# Refining a nanobody against a carrier protein

The starting design is a 125-residue nanobody modelled against a carrier domain-containing protein from Pseudomonadota. All structures and binding effects here come from computation, not laboratory measurement.

Target sequence: MSSIEEVKGILDATLSLGGRAKRFDRDTALLGALPELDSMAVVSVLTACEERFGFIIEDDEVSGETFATLGSLADFVDGKINEL

Starting design: EVQLVESGGGVVQPGGSLRLSCAASGFIISKDIMYWYRQAAGIERELIAYILSSGRTYYVDSVKGRFTISRDNSENTMYLQMNSLRAEDTGLYYCARIEFRLSFSGKFGDIQYHWGQGTLVTVSS

A model of the two together, with the target as the first chain:
């Protein structure tokens, strides 16, 4: 089971991408490539993930590499879902 | 003090090769994501490649197969090998470190870019 399509939706809505996330794939770079993903946005994206999927994120579970690509973020979310 | 110093830029003909270096001090490059960007005149700086702490590499489509990122951890230096250069590759090339700090419980995120001064690559006949 993969969260990737829902994560694309969260990114699109939270960062106001206007549908651009539909073209993303697992290798699409986020941190460093997507200017909309700024300091405030990372908190908003993680908050939206918690609300959508019902898990709790601890500070030591997330790093910059979590946001490296769409794939890395989706894998993080999948891991959290599987812990429920 | 974090410092990044790019070198190796120059003038080459189309089809030529260059190897850029990014010497880092003030942090250990193998523990962070390290990036290469380039900036052509009148255009915003664009990401072209990066290397994760694991050593896994990523490239944008326009350079994939032509550019290779690597690092020498004993020298704390990252490299960009550029082959089959084209006129469109002309620009200032920057290495970057993105420092990511998060206290999710405290609703605090901070993303800070550390840049070098850039090294100029000119591809012209």
């Amino acid at each position: 089971m993969s969260s990737i399509e829902e994560v694309k939706g969260i990114l699109d809505a939270t960062l106001s991408l206007g549908g651009r996330a539909k073209r993303f794939d697992r290798d699409t770079a986020l941190l460093g490539a997507l200017p909309e993903l700024d300091s405030m946005a990372v908190v908003s994206v993680l908050t939206a993930c918690e609300e959508r999927f019902g898990f709790i994120i601890e500070d030591d579970e997330v790093s910059g590499e979590t946001f490296a690509t769409l794939g890395s973020l989706a894998d993080f979310v999948d891991g959290k879902i599987n812990e429920l | 003090e974090v410092q990044l110093v790019e070198s190796g830029g120059g003038v080459v003909q189309p089809g030529g090769s260059l190897r850029l270096s990014c010497a880092a001090s003030g942090f250990i490059i193998s523990k962070d994501i390290m990036y290469w960007y380039r900036q052509a005149a009148g255009i915003e700086r664009e990401l072209i490649a990066y290397i994760l702490s694991s050593g896994r590499t990523y490239y944008v489509d326009s350079v994939k197969g032509r550019f290779t990122i690597s690092r020498d951890n004993s020298e704390n230096t990252m490299y960009l090998q550029m082959n089959s250069l084209r006129a469109e590759d002309t620009g200032l090339y920057y290495c970057a470190r993105i420092e990511f700090r998060l206290s999710f419980s405290g609703k605090f995120g901070d993303i800070q870019y550390h840049w070098g001064q850039g090294t100029l690559v000119t591809v012209s006949s």

Numbering is sequential along each chain, without an antibody scheme. The binder's third binding loop, CDR3, lies across the target's helices, placing F100 against target V42, V62 and F67, and F104 against target V43, L46 and I57. Binder I33 and S53 meet target E65, while framework tyrosines hydrogen-bond to the target loop at L31 and G32.

Each step modifies the best design so far, called the reference.

## 1. F104L + S105R + G109A + Y113F

Predicted affinity for this variant goes up, and it becomes the reference. R105 trades hydrogen bonds with target D59 for a salt bridge to E50. A109 gains a backbone hydrogen bond to target S39, and the smaller L104 still covers the hydrophobic patch. Any of these could contribute.

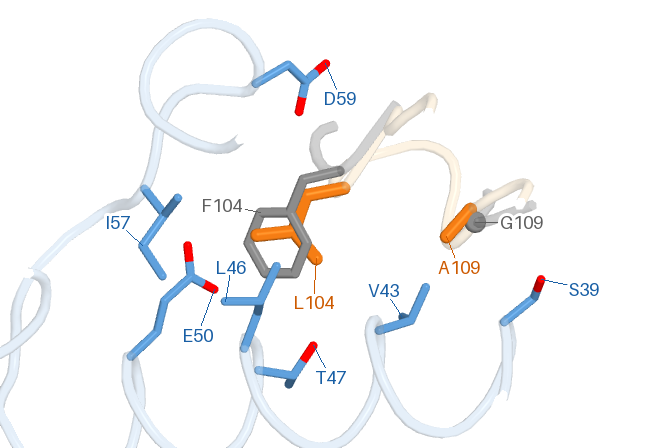
F104L and G109A, old side chains gray and new orange, with target residues including S39, V43 and L46 in blue. In every panel, a dashed line is a polar contact in that particular model; some don't hold up in repeat predictions, and the text doesn't count them.

## 2. D32L + L52M

Modelled recognition of the target is about equal to that of the reference, which stays. M52 rests against target E65, but binder position 32 only grazes it with either side chain.

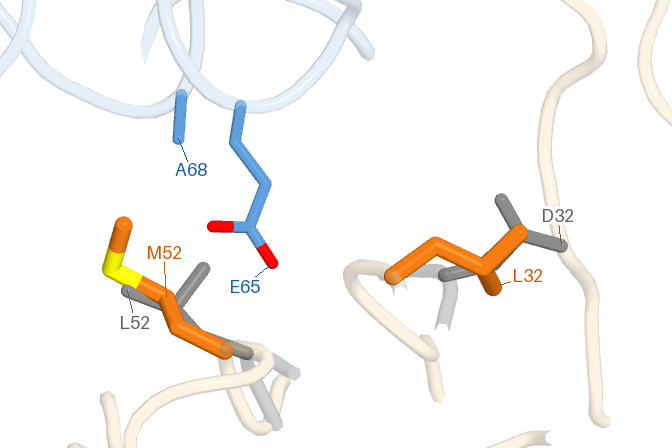
L52M and D32L beside target E65 and A68.

## 3. I98S + R105F

These replacements render the binder far less sticky in the prediction and are dropped. F105 cannot form the salt bridge to target E50, and the short S98 scarcely reaches target L31. Both losses plausibly matter.

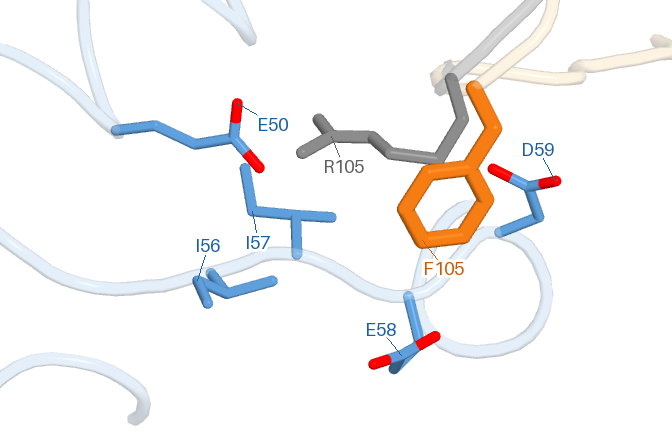
R105F near target E50, E58 and D59.

## 4. I33R + A109T

With this pair, the binder is expected to bind much less tightly, so the reference stands. T109 adds a hydrogen bond to target S39, yet binder I111 loses its hold on that serine, possibly through crowding. R33 forms no salt bridge with nearby target E65.

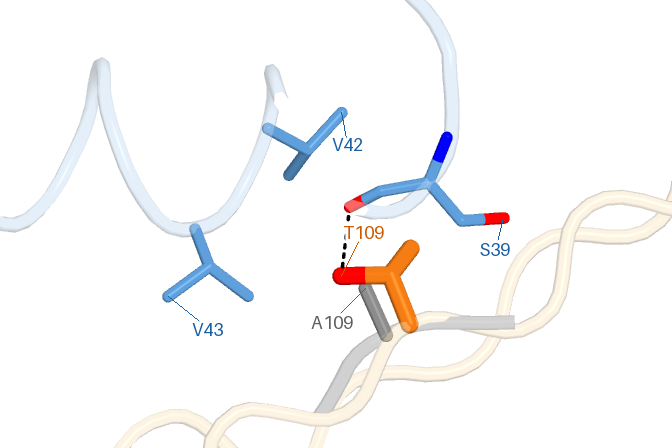
A109T beside target S39, V42 and V43.

## 5. R56W + Y58A + F100A + L104F

Predicted affinity falls sharply, and the set is discarded. A100 gives up phenylalanine's packing on target V42, V62, S63, G64 and F67, a likely cause, though A58 also loses target D27 and T69. The wider reach of F104 does not rescue the combination.

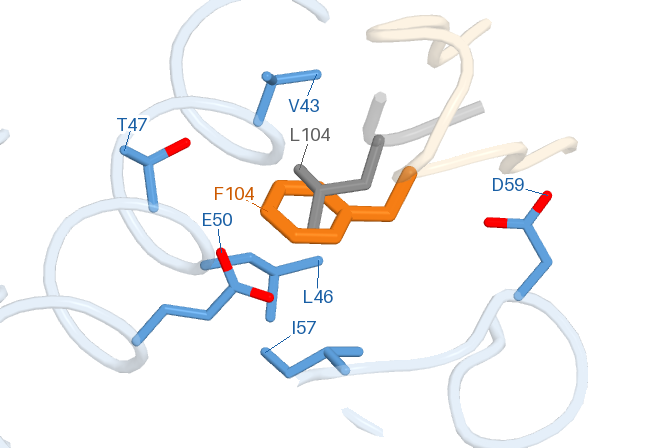
L104F among target V43, L46, T47 and I57.

## 6. L52I + R56I + F100P + F108Y

Computed recognition is far poorer than in the reference, which is kept. P100 contacts only target L31 and G64, and backbone hydrogen bonds from binder S53 and A109 disappear. Proline may distort the loop, but its effect is not isolated.

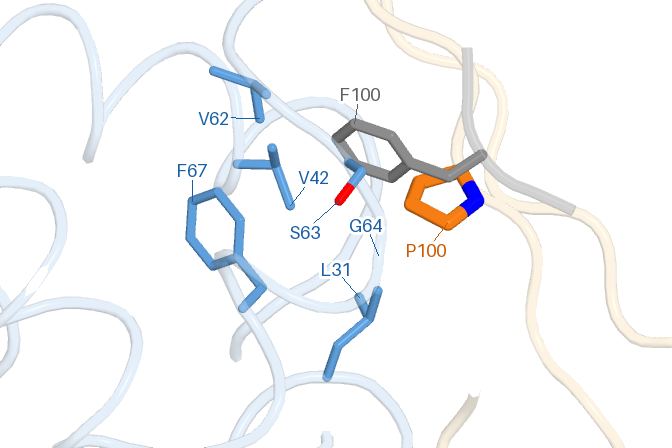
F100P with target L31, V42, G64 and F67.

## 7. R105S + Q112E

This pair makes the modelled binder much less sticky and is set aside. Position 112 has no stable target contact before or after, which points to the lost salt bridge with target E50. Adding negative charge against an acidic target may also hurt.

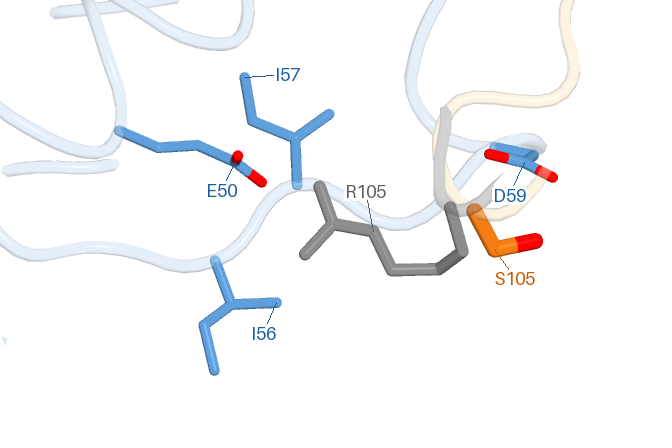
R105S near target E50 and D59.

## 8. S103R + D110T

The binder is expected to bind more tightly with these replacements, and both carry forward. Positions 103 and 110 still only brush target D59 and S39, respectively, so direct contacts do not explain the gain. A more positive loop may suit the acidic surface.

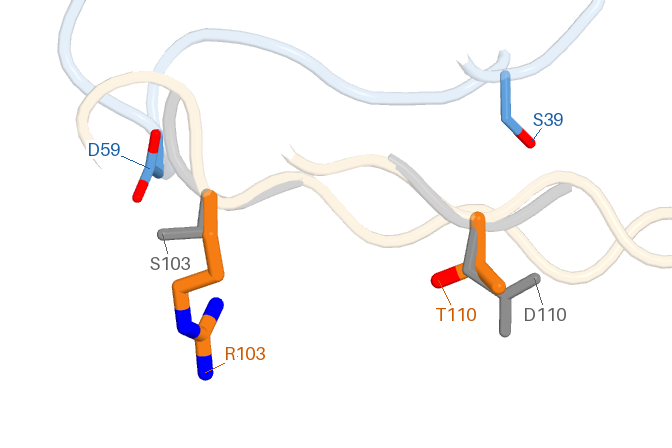
S103R and D110T beside target D59 and S39.

## 9. S53L + I98W

Predicted affinity drops steeply, leaving the reference unchanged. L53 forfeits serine's hydrogen bonds to target E65. Bulky W98 reaches target G32 while binder F113 loses that contact, suggesting competition for space.

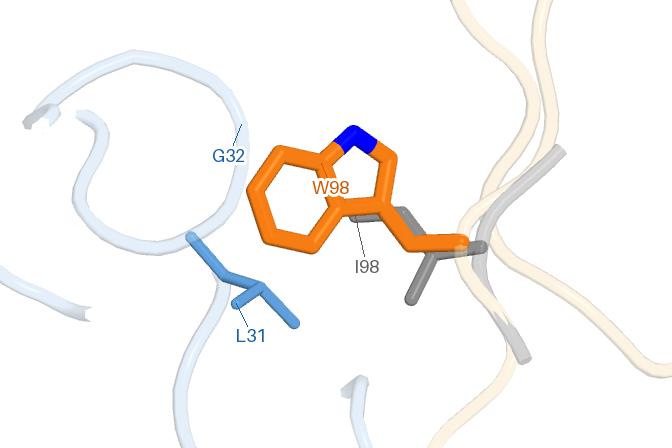
I98W against target L31 and G32.

## 10. I33A + F100L

Modelled recognition improves, making this variant the reference. A33 gains a backbone hydrogen bond to target E65, perhaps because a small side chain allows a closer approach. L100 keeps contact with target V42, S63 and F67, so an aromatic ring appears unnecessary.

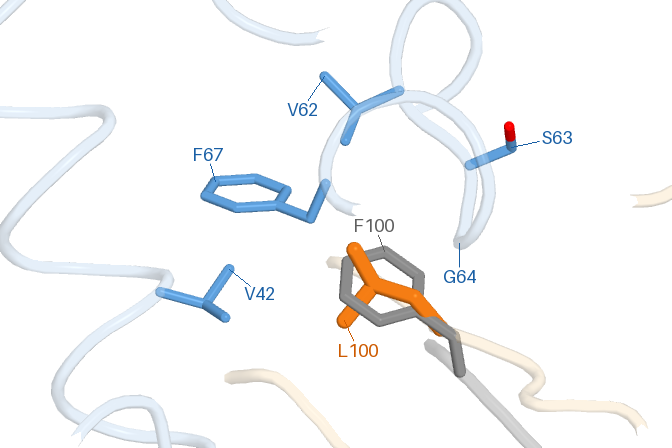
F100L among target V42, S63 and F67.

## 11. L102K + R105Y

These changes leave the binder far less sticky in the model, and neither is kept. K102 gains a salt bridge to target D59, but the bridge to E50 goes, and binder L104 loses its hydrophobic packing. The new charge pair seems a poor exchange.

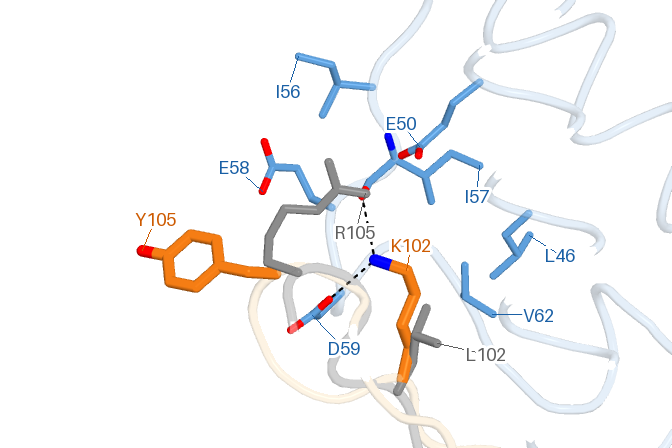
L102K and R105Y near target E50, I57 and D59.

## 12. Y58G + L102V

Tighter binding is expected with this pair, which joins the reference. G58 loses contact with target D27, and V102 gives up target L46 while keeping D59 and V62. Binder A109 gains packing on target S39, but the contacts offer no clear explanation.

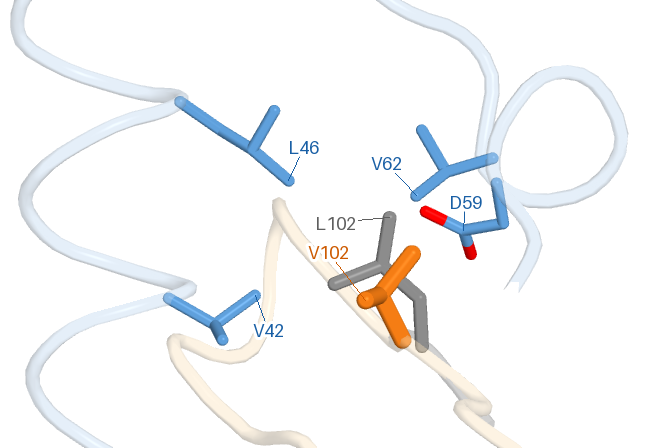
L102V with target L46, D59 and V62.

## 13. V102E + A109L

Predicted affinity goes down, so the reference holds. E102 puts a negative charge beside target D59, where repulsion is likely. L109 spreads onto target V42 and V43, while binder L104 loses its packing, which either replacement could cause.

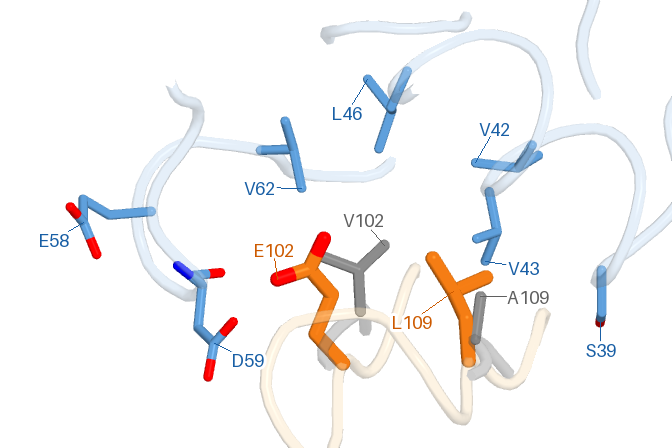
V102E and A109L near target V42, V43 and D59.

## 14. A33I + S54M

Computed recognition is poorer than in the reference, and the pair is dropped. I33 touches more of the target but loses the backbone hydrogen bond to target E65. Since M54 hardly engages the target, that bond is the likelier explanation.

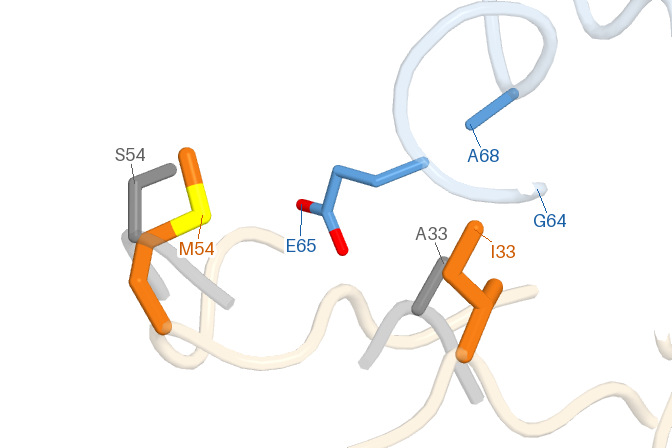
A33I and S54M beside target G64, E65 and A68.

## 15. V102L + K107L

These replacements leave predicted stickiness about the same and are not adopted. L102 regains target L46, and L107 lies against target V43 as lysine did. More hydrophobic contact brings no evident benefit here.

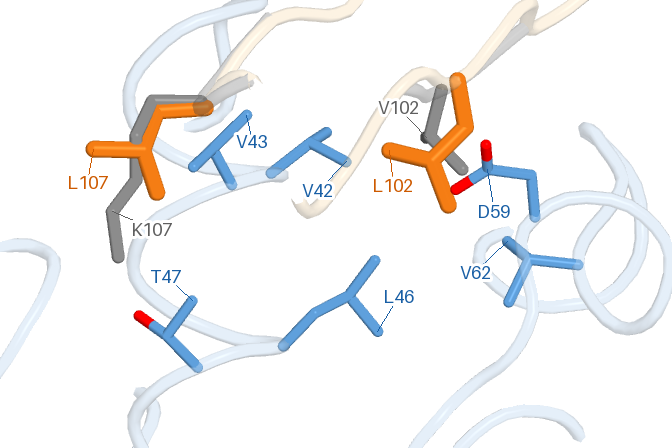
V102L and K107L with target V43, L46 and V62.

## 16. L100V + F113Y

With this pair, the binder is expected to bind about as tightly, and the reference remains. V100 keeps target S63 and G64 but loses V42 and F67, while Y113 loosens its contact with target G32. A new hydrogen bond from binder D32 to the backbone of target E65 may compensate.

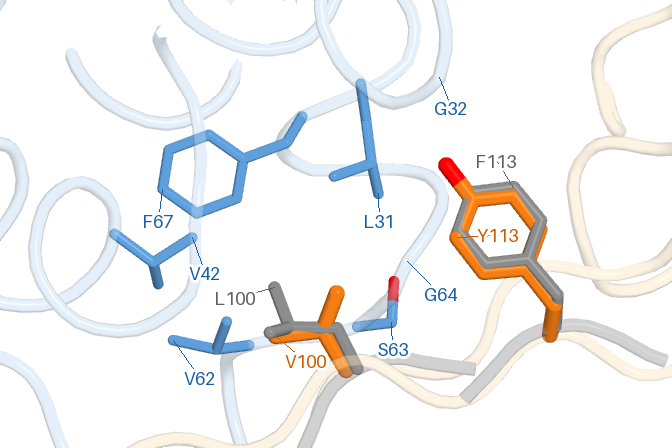
L100V and F113Y near target G32, S63 and G64.

## The final design

The best design is the reference from step 12, predicted to bind far better than the start, with a confidently modelled interface. It carries I33A + Y58G + F100L + L102V + S103R + F104L + S105R + G109A + D110T + Y113F.

Final sequence: EVQLVESGGGVVQPGGSLRLSCAASGFIISKDAMYWYRQAAGIERELIAYILSSGRTGYVDSVKGRFTISRDNSENTMYLQMNSLRAEDTGLYYCARIELRVRLRGKFATIQFHWGQGTLVTVSS

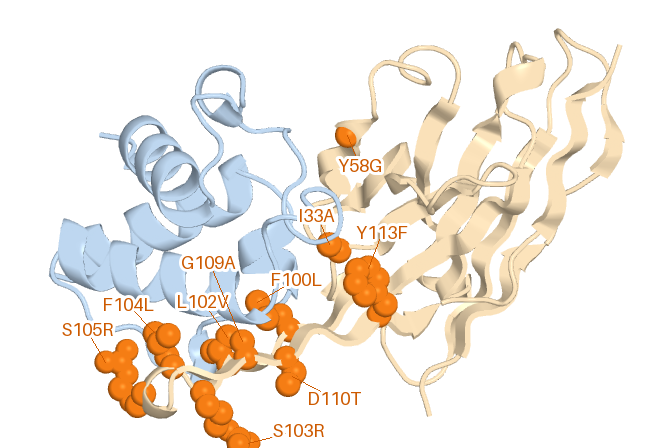
The final complex, with the target pale blue, the binder pale orange and side chains that differ from the start as orange spheres.

## What this target wants

Because replacements always come in groups, these preferences are inferences. The predictions favor a CDR3 that combines hydrophobic packing with positive charge. The clearest signal is binder R105 opposite target E50: every variant that removes it fares far worse.

Across the target's helices, they favor leucine at binder position 104, valine or leucine at 102, and leucine or valine at 100. Binder I98 and I111 cover target L31. Small side chains suit the hydrogen-bonding sites, with binder A33 and S53 at target E65, and binder A109 at target S39.

The predictions argue against either charge at binder position 102, alanine or proline at 100, serine or tryptophan at 98, and larger side chains at 33, 53 or 109. Judge each new contact alongside what its neighbours lose.